Interviewer: What is the target, and where is the site?

Designer: It is the small ribosomal subunit protein eS24 from Thermofilaceae, possibly just one domain. The site combines arginine-rich strands, a methionine-bearing loop and a nearby helical stretch. All structures and effects on binding here are computed from predicted interfaces, not measured.

Interviewer: The target sequence is MSQSTLKIISERVNRMVPRREIIVEIEHWGGGTPTRQQIVETVRNILNLPSSDVVVVRKILTSYGACVTRAYIHVYDSESRARAFEPKYILKRNGLVQEQQQQG

The starting minibinder is GMLERIFRRYAKSARARRLAARIMSLYNRIKRDKEDEDAYDAMIDTMLEFAEGAGPKTERVKAEFRKVIIELN

How do they meet?

Designer: Mainly through the binder's third and fourth helices. Its Ile44, Met47, Leu48 and Phe65 gather around target Met16, while its Asp41 and Asp45 pair with target arginines.

Interviewer: The first round makes two binder mutations, Asp45Gln and Leu48Phe. Up, down or flat?

Designer: Predicted binding goes down, with no reliable pose. Asp45 had a salt bridge to target Arg12 and a hydrogen bond to Asn14, while Leu48 lay against target Arg15 and Met16. Lost charge or added bulk could be responsible.

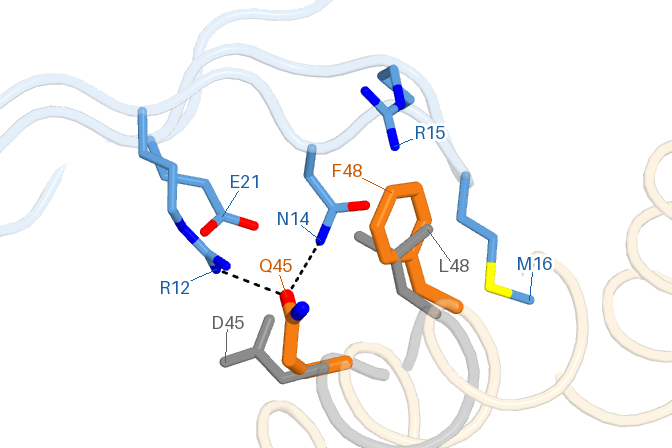
Asp45Gln and Leu48Phe near target Arg12, Asn14, Arg15 and Met16, with old side chains gray, new ones orange and target residues blue. Dashes in these pictures mark polar contacts in a single prediction; a bond that most other predictions lack is treated as absent in the text.

Interviewer: True or false: Glu37Ala would favor binding.

Designer: True, as predicted, and it becomes the current lead. In helix 3, glutamate touched target Tyr89 and Ile90 and paired with Arg93. Alanine gives those up, and its backbone hydrogen-bonds to target Arg58. A small residue may let the helix settle better.

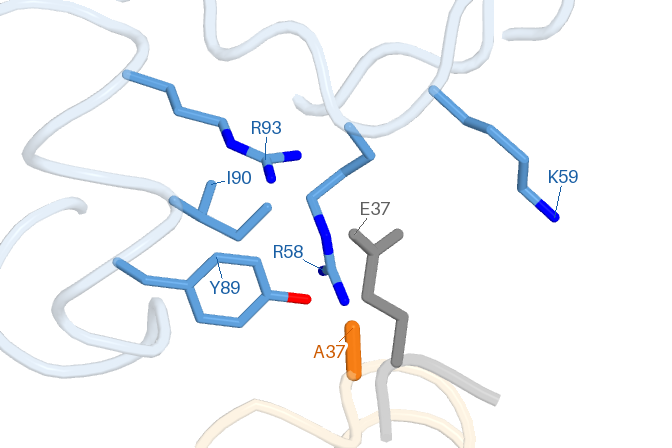
Glu37Ala near target Arg58, Tyr89, Ile90 and Arg93.

Interviewer: How would you characterise Ile44Gln with Lys62Arg?

Designer: Impaired binding is predicted. Both positions keep touching target Met16, with Gln44 also reaching Arg19 and Arg62 reaching Arg15. But binder Asp41 loses its salt bridge to target Arg19, and Ala37 and Asp45 lose hydrogen bonds. The new contacts may come at the expense of better ones.

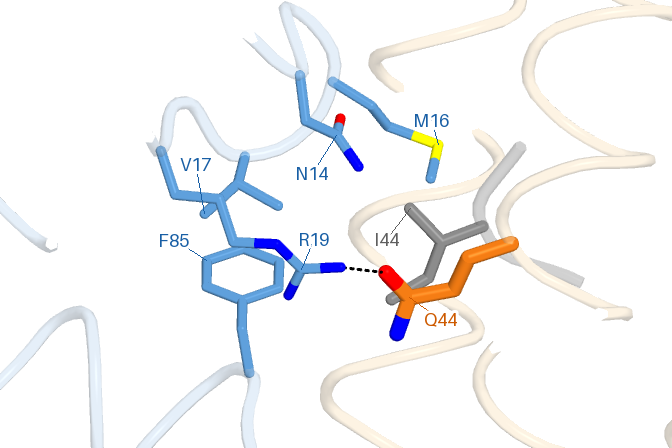
Ile44Gln near target Met16 and Arg19.

Interviewer: Is Leu48Ser harmful or helpful?

Designer: Neither; it is predicted to be roughly neutral, so the current lead stands. Serine still touches target Met16, suggesting that leucine's bulk is dispensable.

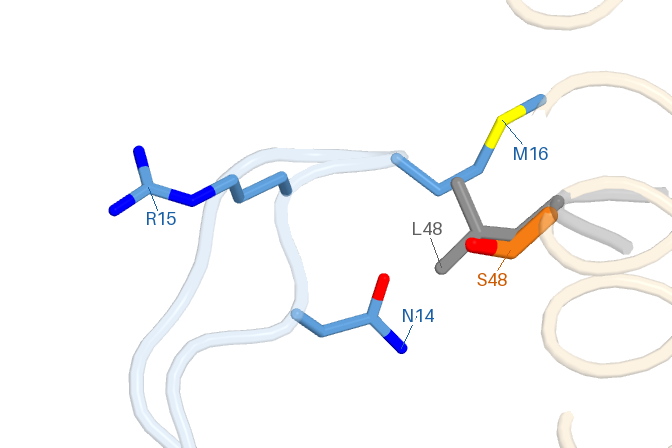
Leu48Ser near target Arg15 and Met16.

Interviewer: Would Met47Phe lose grip on the target?

Designer: Yes, its modelled grip loosens. Phenylalanine still meets target Met16, but binder Ala37 loses its bond to target Arg58. A rigid ring may fit less comfortably than flexible methionine, shifting the helix.

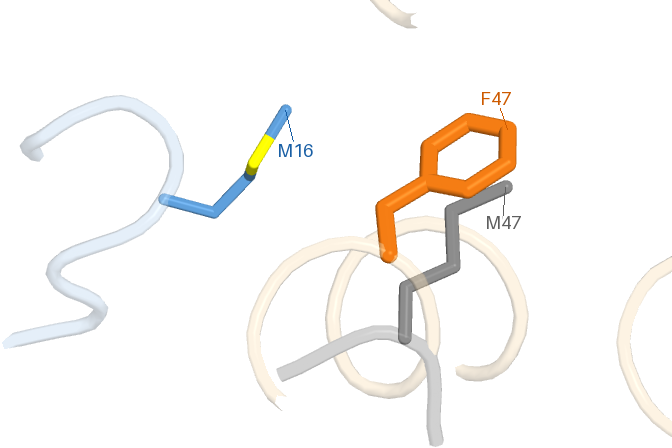
Met47Phe beside target Met16.

Interviewer: Which way does Ala37Phe move binding?

Designer: Down, in the prediction. The backbone bond to target Arg58 gives way to a glancing contact, and binder Glu35 loses its bond to target Tyr89. There seems to be little room here.

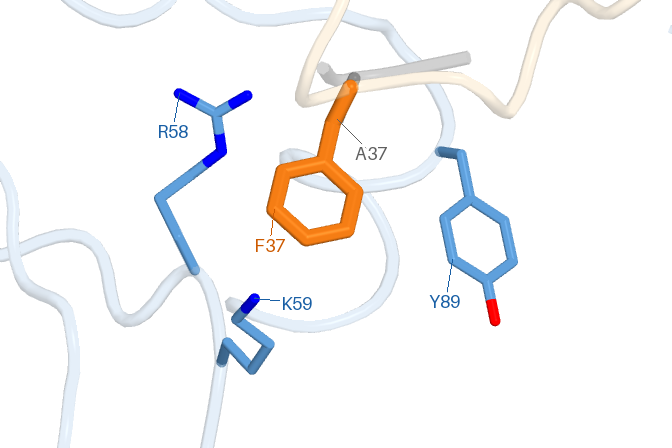
Ala37Phe near target Arg58 and Tyr89.

Interviewer: Leu48Val would favor binding: true or false?

Designer: False; predicted binding is essentially unaffected, and leucine stays. Valine keeps the contact with target Met16. Binder Ile44 loses its own, and Asp45 its bond to target Asn14, apparently at little cost.

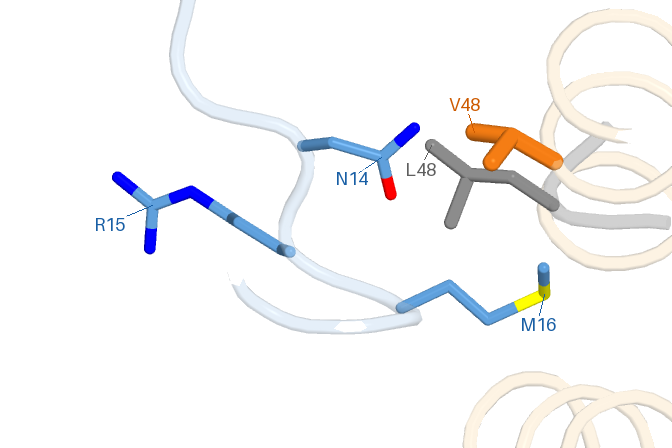
Leu48Val near target Asn14 and Met16.

Interviewer: What is the outcome of Leu48Gln?

Designer: Weaker predicted binding. Glutamine still touches target Met16, though binder Arg66 no longer packs there. Since serine is tolerated, polarity alone cannot explain it; perhaps a longer polar side chain disturbs its neighbors.

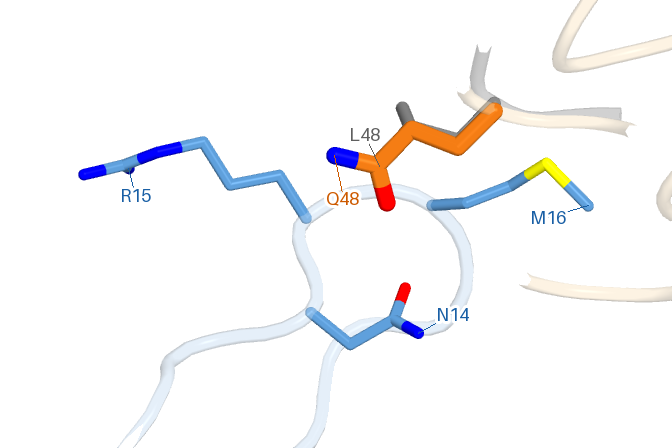
Leu48Gln near target Arg15 and Met16.

Interviewer: Do Asp33Asn and Ala37Glu together help or harm?

Designer: They harm the modelled complex. Loop position 33 has no lasting target contact either way. Glu37 trades alanine's backbone bond for a salt bridge to target Arg58, which looks attractive, yet the result agrees with the earlier preference for alanine. Asn33 could also contribute.

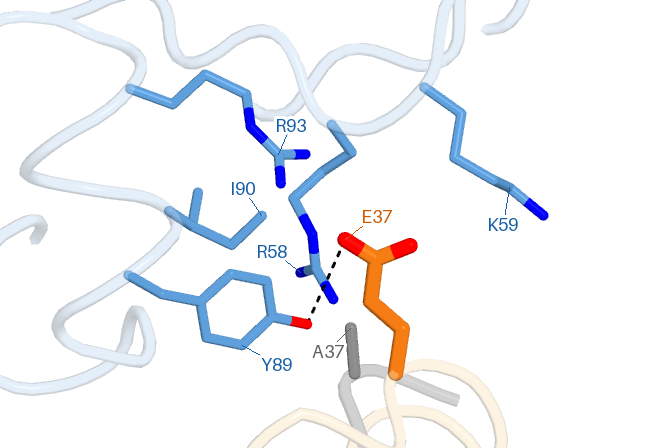
Ala37Glu near target Arg58, Tyr89 and Arg93.

Interviewer: Would Tyr40Lys loosen the grip?

Designer: No, the predicted grip tightens greatly, making this the current lead. Tyrosine rested on target Pro87, whereas lysine only brushes Phe85, Glu86 and Pro87. Binder Ala37 now packs against that proline, and Glu35 hydrogen-bonds to the backbone of target Lys88 and Tyr89. Removing the ring may let these neighbors seat better, despite lost contacts at binder Arg66 and Asn73.

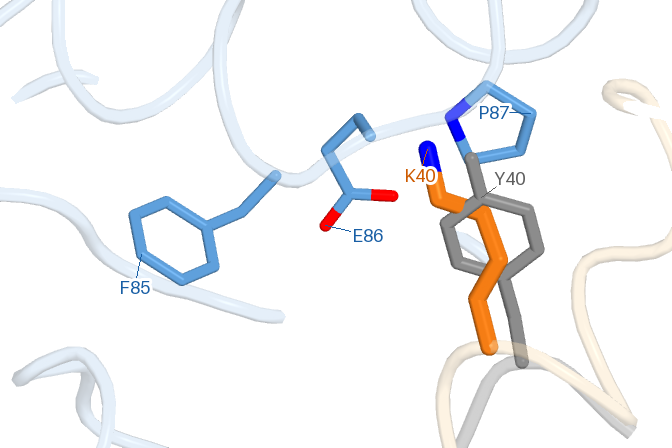
Tyr40Lys near target Phe85, Glu86 and Pro87.

Interviewer: And Met47Gln: up, down or flat?

Designer: Sharply down in the prediction, with no dependable pose. Methionine packed against target Met16. Glutamine is similar in size but polar, so with the phenylalanine result, this suggests the position needs something both greasy and flexible.

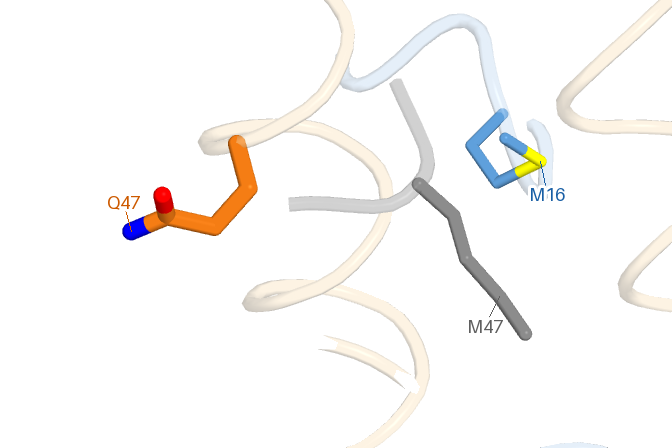
Met47Gln beside target Met16, with the variant laid onto the earlier design's pose.

Interviewer: True or false: Glu35Gln improves on the current lead.

Designer: False; computed binding is about the same, so glutamate stays. In this loop, glutamine keeps the hydrogen bond and packing with target Tyr89 but lets go of Lys88. The charge appears unnecessary.

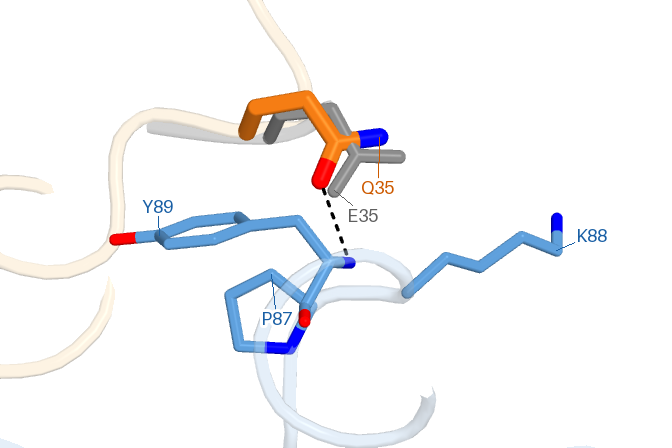
Glu35Gln near target Lys88 and Tyr89.

Interviewer: Characterise Asp45Met with Asn73Gln.

Designer: Predicted binding is severely impaired, and no convincing pose emerges. Methionine cannot reproduce Asp45's polar links to target Arg12 and Asn14. Asn73, at the binder's tip, had bonded to the backbone of target Arg83 and Ala84. This round cannot separate the two mutations.

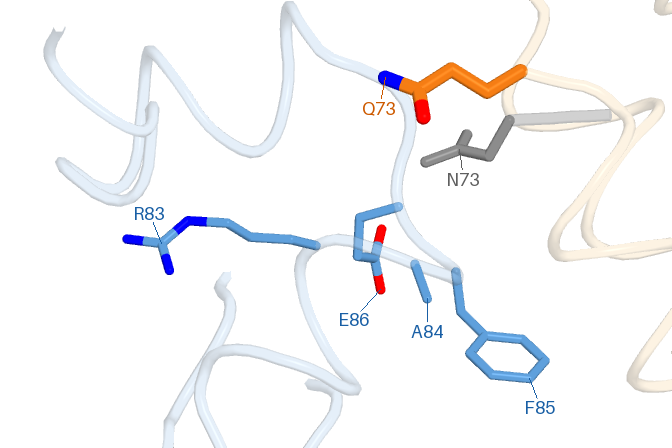
Asn73Gln near target Arg83 and Ala84, with the variant laid onto the earlier design's pose.

Interviewer: Is Arg22Lys with Asn73Gln harmful or helpful?

Designer: Helpful, by prediction, and both enter the current lead. Position 22, in helix 2, makes no persistent target contact. Gln73 keeps the backbone bond to target Arg83 and exchanges Ala84 for Glu86, while binder Arg66 regains target Phe85. Glutamine's reach may help, though neither mutation is isolated. This also casts suspicion on Asp45Met in the previous round.

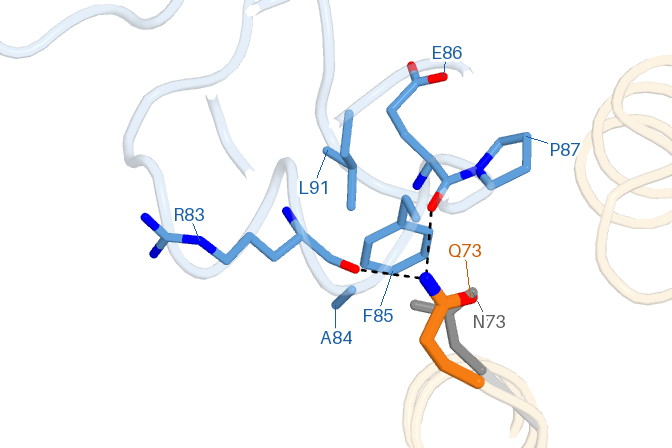
Asn73Gln near target Arg83, Ala84 and Glu86.

Interviewer: Would Leu48Ser plus Glu52Gln lose grip?

Designer: No, the expected grip stays about the same, and neither is kept. Serine gives up target Arg15 but retains Met16. Position 52, also in helix 3, has no regular target contact before or after.

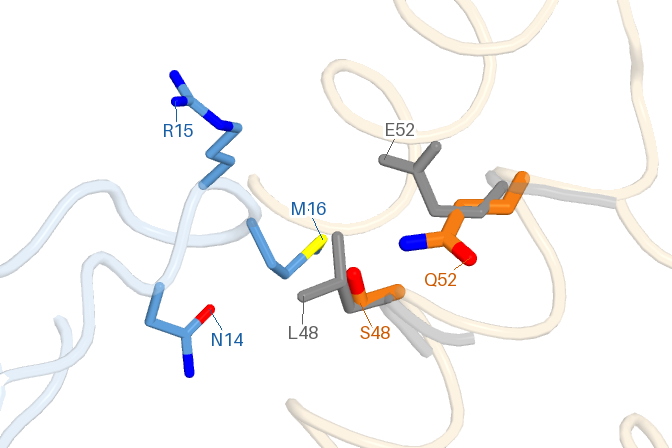
Leu48Ser and Glu52Gln, with target Arg15 and Met16.

Interviewer: Which way does Leu48Ser alone go on the current lead?

Designer: Predicted binding is flat, so leucine remains. Again the contact with target Arg15 disappears and Met16 is retained, suggesting Glu52Gln was masking nothing.

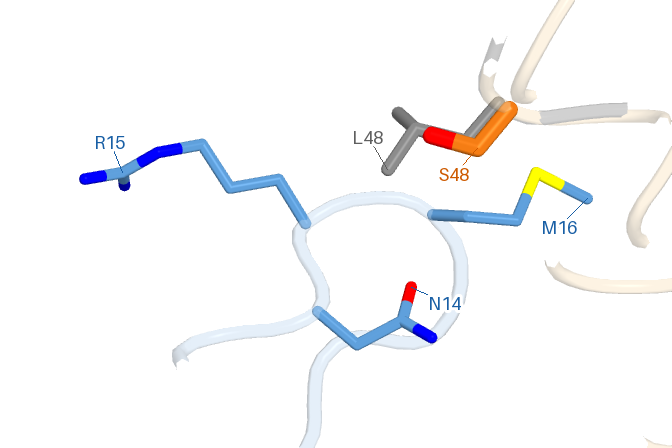
Leu48Ser near target Asn14, Arg15 and Met16.

Interviewer: True or false: Gln73Ile would favor binding.

Designer: False; it is predicted to disfavor binding strongly. Isoleucine lies against target Phe85, but the hydrogen bonds to Arg83 and Glu86 vanish. Binder Glu35 also loses its bonds to target Lys88 and Tyr89. New packing elsewhere apparently cannot replace these polar anchors.

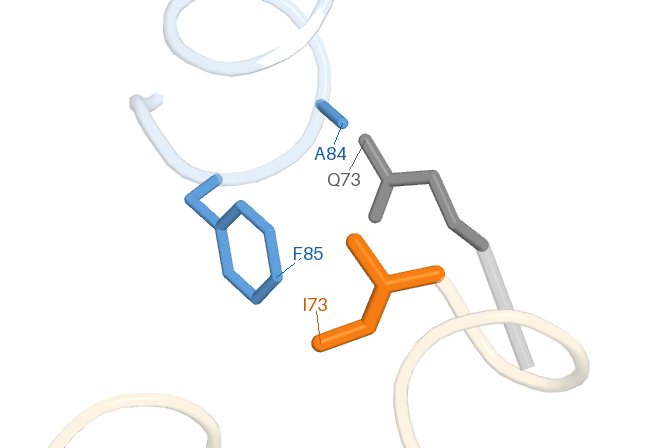
Gln73Ile near target Ala84 and Phe85, with the old binder laid onto the new pose.

Interviewer: Which design comes out best overall?

Designer: The one carrying Arg22Lys, Glu37Ala, Tyr40Lys and Asn73Gln, predicted to bind far better than the start, with a confidently modelled interface.

Its sequence is GMLERIFRRYAKSARARRLAAKIMSLYNRIKRDKEDADAKDAMIDTMLEFAEGAGPKTERVKAEFRKVIIELQ

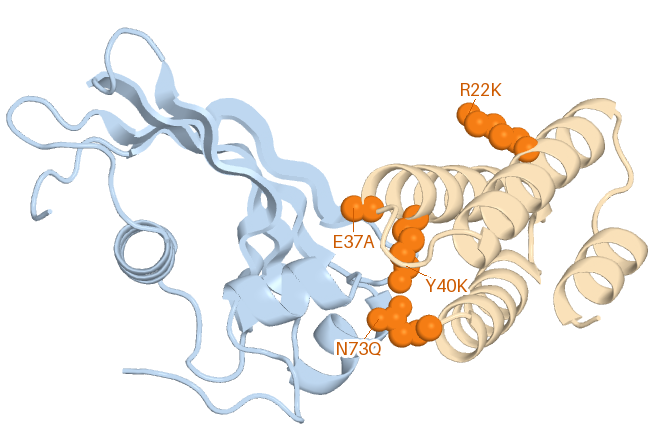
The final complex, with the target pale blue, the binder pale orange and side chains that differ from the start as orange spheres.

Interviewer: What does this target want from a binder?

Designer: The predictions favor a largely nonpolar cradle for target Met16, built from binder Ile44, Met47 and Phe65 and flanked by Lys62 and Arg66. Position 48 is more forgiving, accepting leucine, valine or serine. They also favor acids facing the target's arginines: Asp41 against Arg19 and Arg58, and Asp45 against Arg12, although neither is changed on its own.

Along the target's stretch from Arg83 to Tyr89, they favor small alanine at binder position 37, lysine over tyrosine at 40, and side chains at 35 and 73 that can hydrogen-bond to the backbone. They argue against rings at 37 and 47, glutamine at 47 or 48, isoleucine at 73 and, more tentatively, giving up the acid at 45.